The binder covers a largely hydrophobic surface on an alpha/beta hydrolase from an unclassified Streptomyces: the edge of a beta sheet, one face of that sheet, and the neighboring helices and loops. It is a 69-residue minibinder that starts with its third strand paired along the edge and its first helix lying across the face.

Target sequence: MTGLHVAEAGASGPLLLCLHGIGSSSAAFAPQLEGLAAHARVLAWDAPGYGRSPDPEAPLDLDGFADAAAGVIRARGSSAHVLGVSWGGVIALRLATRHPDLVDSVIVADSSAGSGT

Starting binder: MKIKGEKLGKWRILKIYPGEDDEPVSLIYSKKEDLEKAIELFYQFYLLDKLFSKSTFEEIKKEAEKEND

The two are predicted to dock like this:
């Protein structure tokens, strides 16, 4: 998916894509953006219709969100580690099943400081 | 802390329960080196603040090695 807002930090190392929970945004990952930039290229998305990302033209299902996340990865490299919080964890798992070539690993957490979950 | 392993096709799943009342963290991977990097990324900031100590990092790696056999 093109046109999404993605907060980015770091210049080298593996890609780490961070997927926020329902009702949240990339802002939930400010600690990861600040704290992990020396170790990874951190990408914290605003999902379609959230934060600064535009609304999709039509409602997305879970496959649609997974495909949008795949687009974010492809635009920056060949694969990524994916961190998903709550609803973002559900997207991360669908991403891994639909696009296994793009996913190095998935980390699913149901809560964290600064998230919306 | 409890660690439970599962397999799903090429994917290995480690469910890590940091304490009795904490939600688990799930680590999903296919290659051991990918898991090791995922743990390092999580440990360097997020997990160190909330869920895990340095010694826990080595325990997770050891459990992953058992699951790969």
């Amino acid at each position: 998916m093109t046109g999404l807002h993605v907060a980015e930090a770091g210049a080298s190392g593996p890609l780490l894509l961070c997927l926020h929970g329902i009702g949240s945004s990339s802002a939930a990952f400010a600690p990861q953006l600040e704290g992990l930039a020396a170790h990874a290229r951190v990408l914290a998305w605003d999902a379609p219709g959230y934060g600064r990302s535009p609304d999709p033209e039509a409602p997305l299902d879970l496959d649609g969100f997974a495909d949008a996340a795949a687009g974010v990865i492809r635009a920056r490299g060949s694969s990524a580690h994916v961190l998903g919080v709550s609803w973002g964890g559900v997207i991360a798992l669908r991403l891994a099943t639909r696009h296994p070539d793009l996913v190095d690993s998935v980390i699913v957490a149901d809560s964290s400081a600064g998230s919306g979950t | 802390m409890k660690i439970k392993g599962e397999k799903l096709g090429k994917w290995r799943i480690l469910k890590i329960y940091p304490g009795e009342d904490d939600e688990p963290v799930s680590l999903i991977y296919s290659k051991k080196e990918d898991l090791e990097k995922a743990i390092e990324l999580f440990y360097q900031f997020y997990l160190l603040d909330k869920l895990f100590s340095k010694s826990t990092f080595e325990e997770i790696k050891k459990e992953a090695e058992k699951e790969n056999d």

All structures and outcomes here are computed, and none has been checked by experiment.

Round 1 applies I28K+D34N+F42L to the starting binder. Ile28, in the third strand, pairs its backbone with target Val106 and packs against Val106 and Leu93. In the helix, Asp34 lies by the target's like-charged Asp104, and Phe42 touches its Ile107. The variant ranks far lower, and the model cannot place it reliably. A lysine charge in a hydrophobic spot is a plausible cause, though the replacements are not separated.

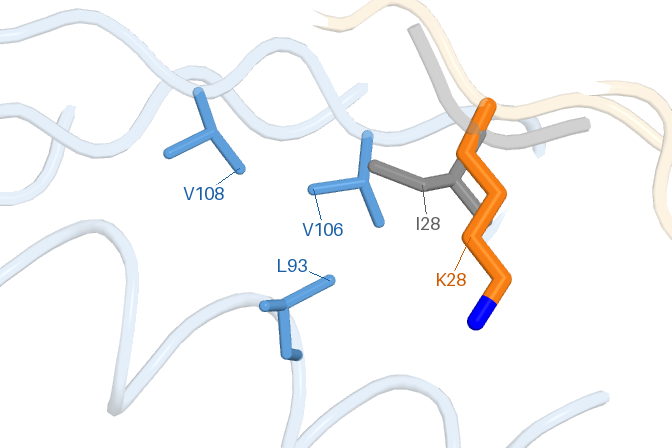
I28K beside target Leu93, Val106 and Val108, with the old side chain gray, the new one orange and target residues blue. Throughout, dashed lines are the polar contacts of just the one model drawn; the description keeps to bonds found in a majority of the models.

Round 2 tries L51K, at a loop leucine with no lasting target contact. Predicted affinity increases, and this becomes the working design. Lys51 makes no lasting contact here either, and binder Phe42 loosens from target Ile107, so the contacts do not explain the gain.

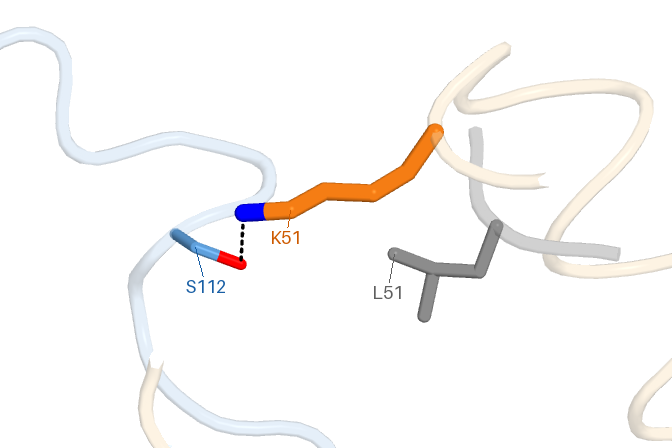
L51K, shown with target Ser112.

In round 3, L48V shortens a helix residue resting on target Pro31 and Gln32. The rank hardly moves, and Leu48 stays. Valine touches Pro31 and Gly35 instead, while binder Phe45 reaches target Phe29, apparently an even exchange.

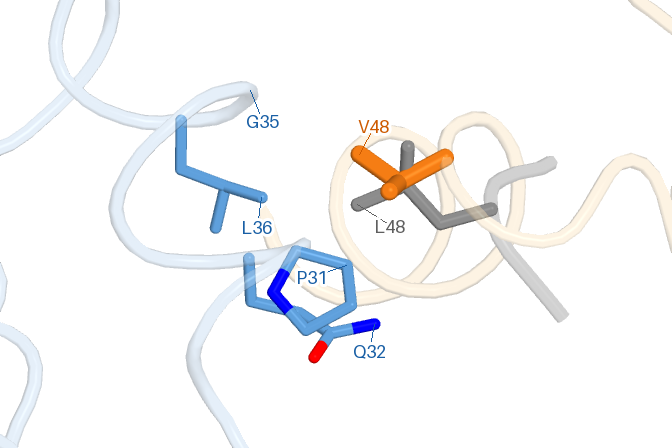
L48V near target Pro31, Gln32, Gly35 and Leu36.

Round 4 combines I28V+D34N+F45Y. Ile28 touches target Leu93 and Val106, Asp34 adjoins Asp104, and the helix residue Phe45 now sits on target Gln32 and Leu83. Predicted affinity is about the same, so nothing is kept. Val28 preserves the strand pairing but loses Leu93, Asn34 hydrogen-bonds to the Asp104 backbone, and Tyr45 adds target Ala109. Relief of charge repulsion may offset lost packing, or each effect may be small.

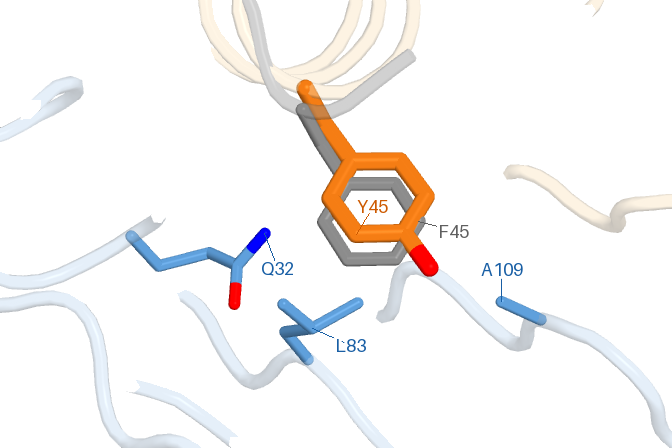
F45Y among target Gln32, Leu83 and Ala109.

Round 5 makes three helix replacements, A38E+F42Y+F45W. Ala38 packs against target Ile107, which Phe42 only grazes, and Phe45 contacts Gln32 and Leu83. This variant ranks lower and is dropped. Glu38 touches target Ser105 and Ile107, Tyr42 remains marginal, and Trp45 extends to Ile107, Ala109, Ser112 and Ala113. The cost of pressing a carboxylate against the hydrophobic sheet may outweigh the added contacts.

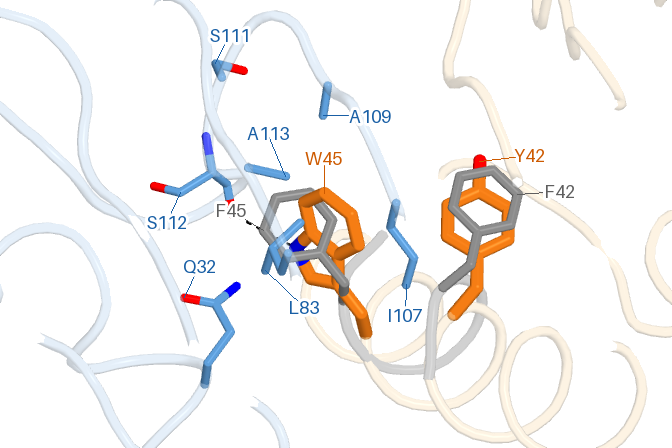
F45W and F42Y, with target residues including Gln32, Leu83, Ile107 and Ala109.

Round 6 is K2L+D34H+Q44E. Lys2, in the first strand, has no regular partner; Asp34 faces target Asp104, and Gln44 lies on target Leu36 and His39. The ranking is essentially unchanged, as is the working design. Leu2 remains out of contact, Glu44 keeps the same neighbors, and His34 hydrogen-bonds to the Asp104 backbone. Again, removing the like-charge pair brings no evident benefit, suggesting that it costs little.

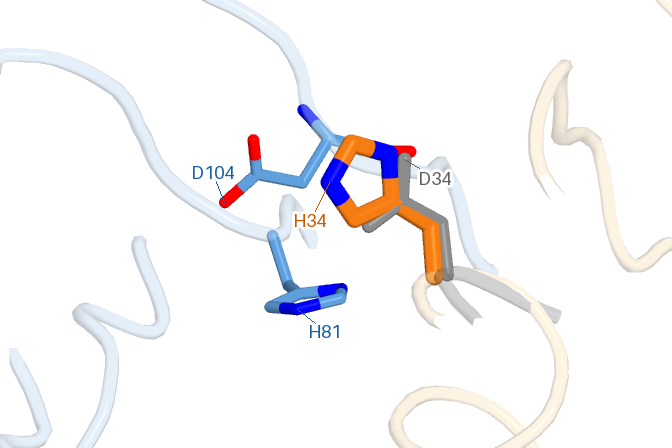
D34H next to target His81 and Asp104.

Round 7 brings W11Y+Q44L+F45Y. Trp11, in the second strand, covers target Ala96, Pro100 and Val103, while Gln44 touches Leu36 and His39, and Phe45 touches Gln32 and Leu83. Predicted affinity decreases, and the set is discarded. Tyr11 merely brushes Ala96 and Pro100, Leu44 has no stable contact, and Tyr45 just reaches Leu36. The smaller ring at position 11 may cover its patch poorly, but all three sites loosen together.

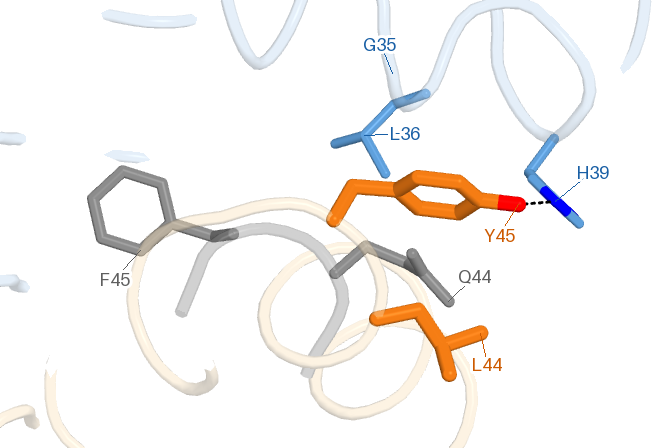
F45Y and Q44L near target Gly35, Leu36 and His39, with the old binder laid onto the new pose.

Round 8 tests W11L+K37F+Q44E. Trp11 and Gln44 have the partners just described, and Lys37 in the helix lies against target Pro14 and His81. The result ranks far lower, with no dependable binding arrangement, and is not kept. Since Q44E is tolerated in round 6, suspicion falls on losing the broad tryptophan ring, putting a rigid ring in place of the flexible lysine, or both.

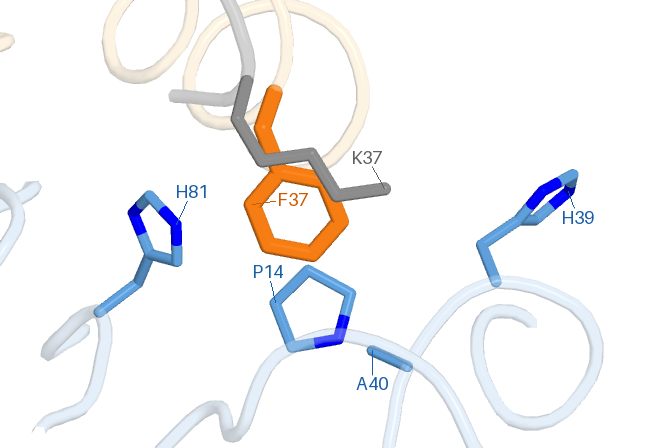
K37F with target Pro14, His39, Ala40 and His81.

Round 9 isolates F45Y, where phenylalanine contacts target Gln32 and Leu83. Predicted affinity holds level, and Phe45 remains. Tyrosine keeps both partners, so the ring seems to do the work, with little added by the hydroxyl.

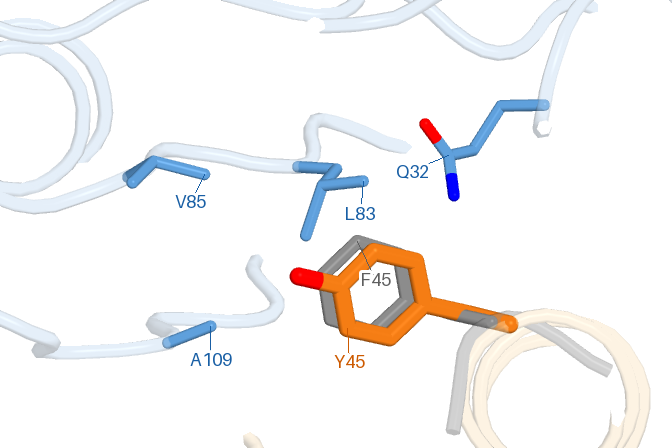
F45Y beside target Gln32, Leu83, Val85 and Ala109.

In round 10, S26I replaces a third-strand serine whose backbone hydrogen-bonds to target Val108. It ranks about the same and is not carried forward. Isoleucine keeps that bond and adds packing against Val108, but binder Ile28 loses target Leu93, which may cancel the benefit.

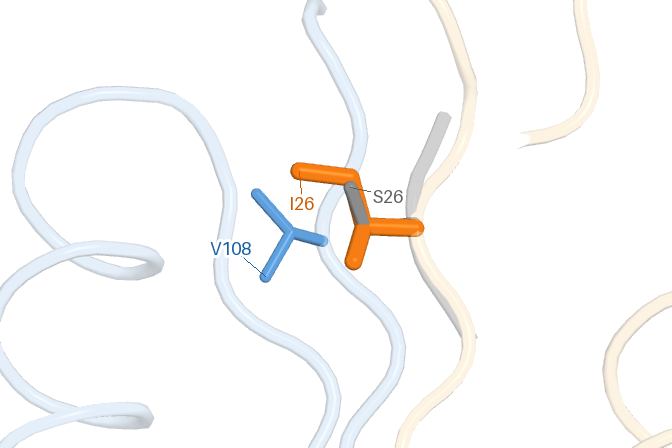
S26I alongside target Val108.

Round 11 combines S26I+I28V+L41F. Ser26 pairs with target Val108, Ile28 contacts Val106 and Leu93, and the helix residue Leu41 touches target His81. The variant ranks higher and becomes the working design. Ile26 and Val28 pair with and pack against Val108 and Val106, respectively. Phe41 spreads across target Leu16, Leu36, Ala40, His81 and Ile107, and binder Gln44 leaves His39 to hydrogen-bond with Gln32 and the Pro31 backbone. Beta-branched residues suit a strand, and fuller hydrophobic packing probably helps, but no single replacement can take the credit.

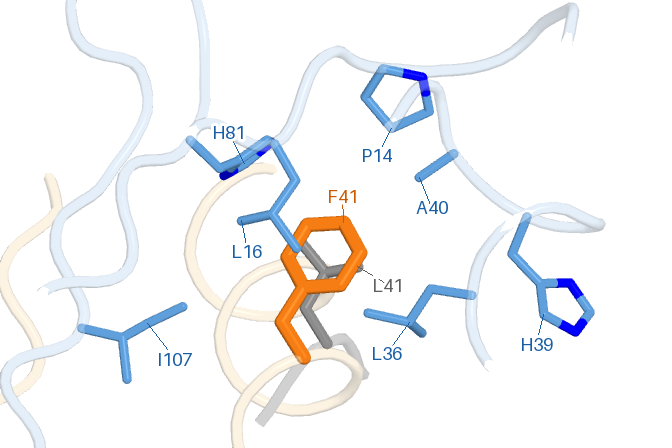
L41F amid target Pro14, Leu16, Leu36, His39, Ala40, His81 and Ile107.

Round 12 tries K10L+V25P+F42Y. The old residues make only glancing contacts: loop Lys10 with target Pro100, third-strand Val25 with Ile107 and Val108, and Phe42 with Ile107. Predicted affinity decreases sharply, and the replacements are dropped. No trustworthy complex emerges. Proline lacks a backbone amide hydrogen and could distort the pairing strand, although the other changes may contribute.

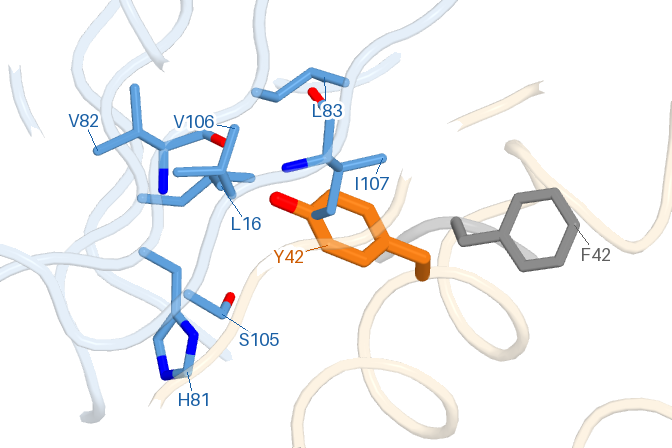
F42Y near target residues including Leu83, Ser105 and Ile107, with the variant laid onto the earlier design's pose.

Round 13 repeats F45Y, with Phe45 now touching target Gln32, Leu83, Val85 and Ala109. There is no real change in rank, and the working design stands. Tyr45 hydrogen-bonds to target Asp110 and keeps Val85 and Ala109, but gives up Gln32 and Leu83. The polar bond seems only to compensate for lost packing.

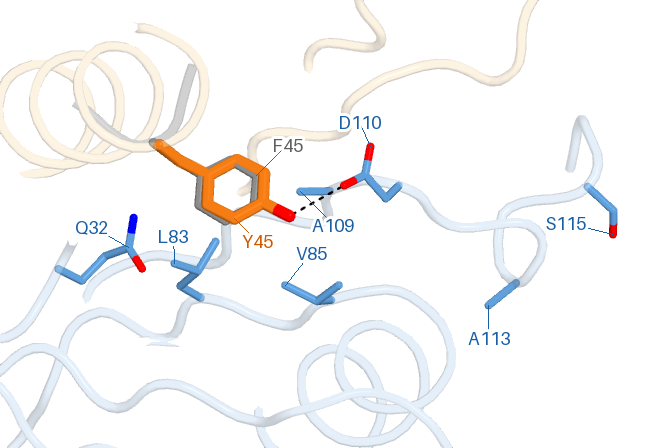
F45Y with target residues including Gln32, Leu83, Val85, Ala109 and Asp110.

Round 14 makes V25I+F41L+L48V. Val25 skims target Ile107 and Val108, Phe41 fills the patch around Leu16, Leu36 and His81, and Leu48 currently has no lasting contact. Predicted affinity increases, and all three enter the working design. Ile25 remains peripheral, the restored Leu41 touches target Leu16, Leu36, His39 and His81, and Val48 meets Pro31 and Gln32. Binder Glu23 gains hydrogen bonds to target Ser111, while Gln44 loses those from round 11. As L48V alone is neutral earlier, the gain may depend on how the combination seats the binder.

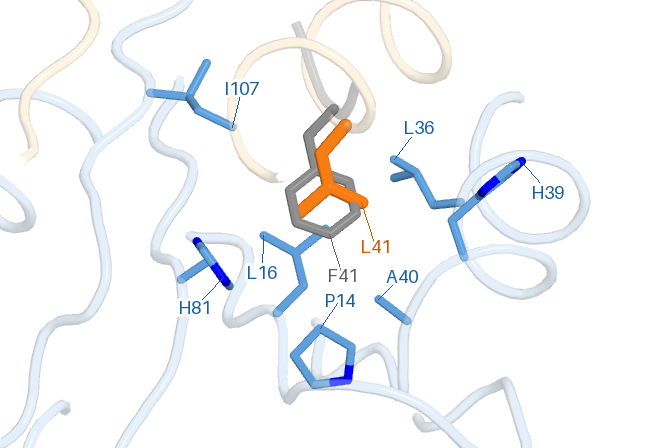
F41L surrounded by target Pro14, Leu16, Leu36, His39, Ala40, His81 and Ile107.

In round 15, F52M changes a loop phenylalanine with no regular target partner. The variant ranks lower, so Phe52 stays. Methionine finds no partner either, but elsewhere binder Glu23 loses a hydrogen bond to Ser111, and Asp34 and Glu40 lose packing against target His81 and His39. Despite some new contacts by binder Gln44 and Val48, this suggests that the ring supports the interface indirectly, perhaps through the binder's own fold.

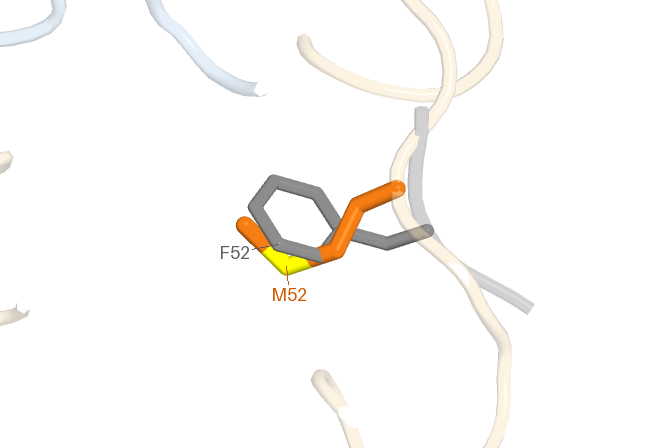
F52M, with no target residue close enough to be drawn.

Round 16 tests E23P+F45Y+D49E. Glu23, in a loop, touches target Asp110 and hydrogen-bonds to the side chain and backbone of Ser111. Phe45 nestles among target Phe29, Gln32, Leu36, Leu83, Ala109 and Ala113, while Asp49 in the binder's helix has no stable contact. A large decrease in predicted affinity rules the set out. Pro23 retains only Asp110, Tyr45 keeps just Gln32, Leu83 and Ala109, and Glu49 scarcely reaches the target. F45Y alone is neutral in earlier designs, so the lost Ser111 bonds or a stiffened loop are likelier causes, though neither is isolated.

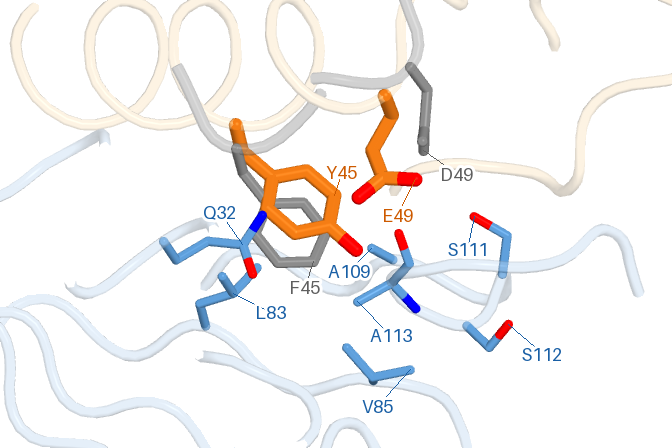
F45Y and D49E near target residues including Gln32, Leu83, Ala109 and Ala113.

The best design overall comes from round 14. It carries V25I+S26I+I28V+L48V+L51K, ranks far higher than the start, and has a confidently predicted interface.

Final binder: MKIKGEKLGKWRILKIYPGEDDEPIILVYSKKEDLEKAIELFYQFYLVDKKFSKSTFEEIKKEAEKEND

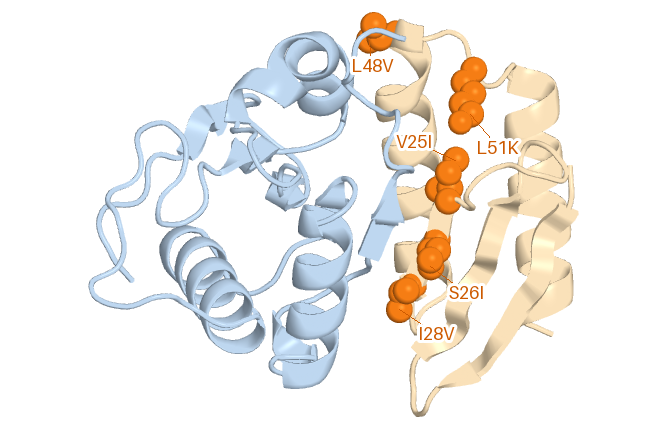
The whole final complex, with the target pale blue, the binder pale orange and side chains that differ from the start as orange spheres.

The predictions favor a binder that extends the target's sheet and covers its hydrophobic face. Binder positions 26 and 28 pair with target Val108 and Val106 and suit beta-branched hydrophobic residues, while Leu27 and the small Ala38 cover target Ile107. Position 11 appears to want a broad ring over target Ala96, Pro100 and Val103. Along the helix, position 41 accepts leucine or phenylalanine against target Leu16, Leu36 and His81. Position 45 suits phenylalanine near target Leu83 and Ala109, with tyrosine no better, and valine at 48 fits against Pro31 and Gln32.

Polar groups line the rim of the final model. Binder Glu23 hydrogen-bonds to target Ser111, Glu40 and Gln44 to His39, and Tyr46 to Asp110, which also forms a salt bridge with binder Lys51.

The predictions also favor keeping binder Phe52 over methionine, despite its lack of target contact. On the less certain evidence of combined replacements, they favor avoiding charge at positions 28 and 38, smaller side chains at 11, an aromatic ring at 37, and proline at 23 or 25.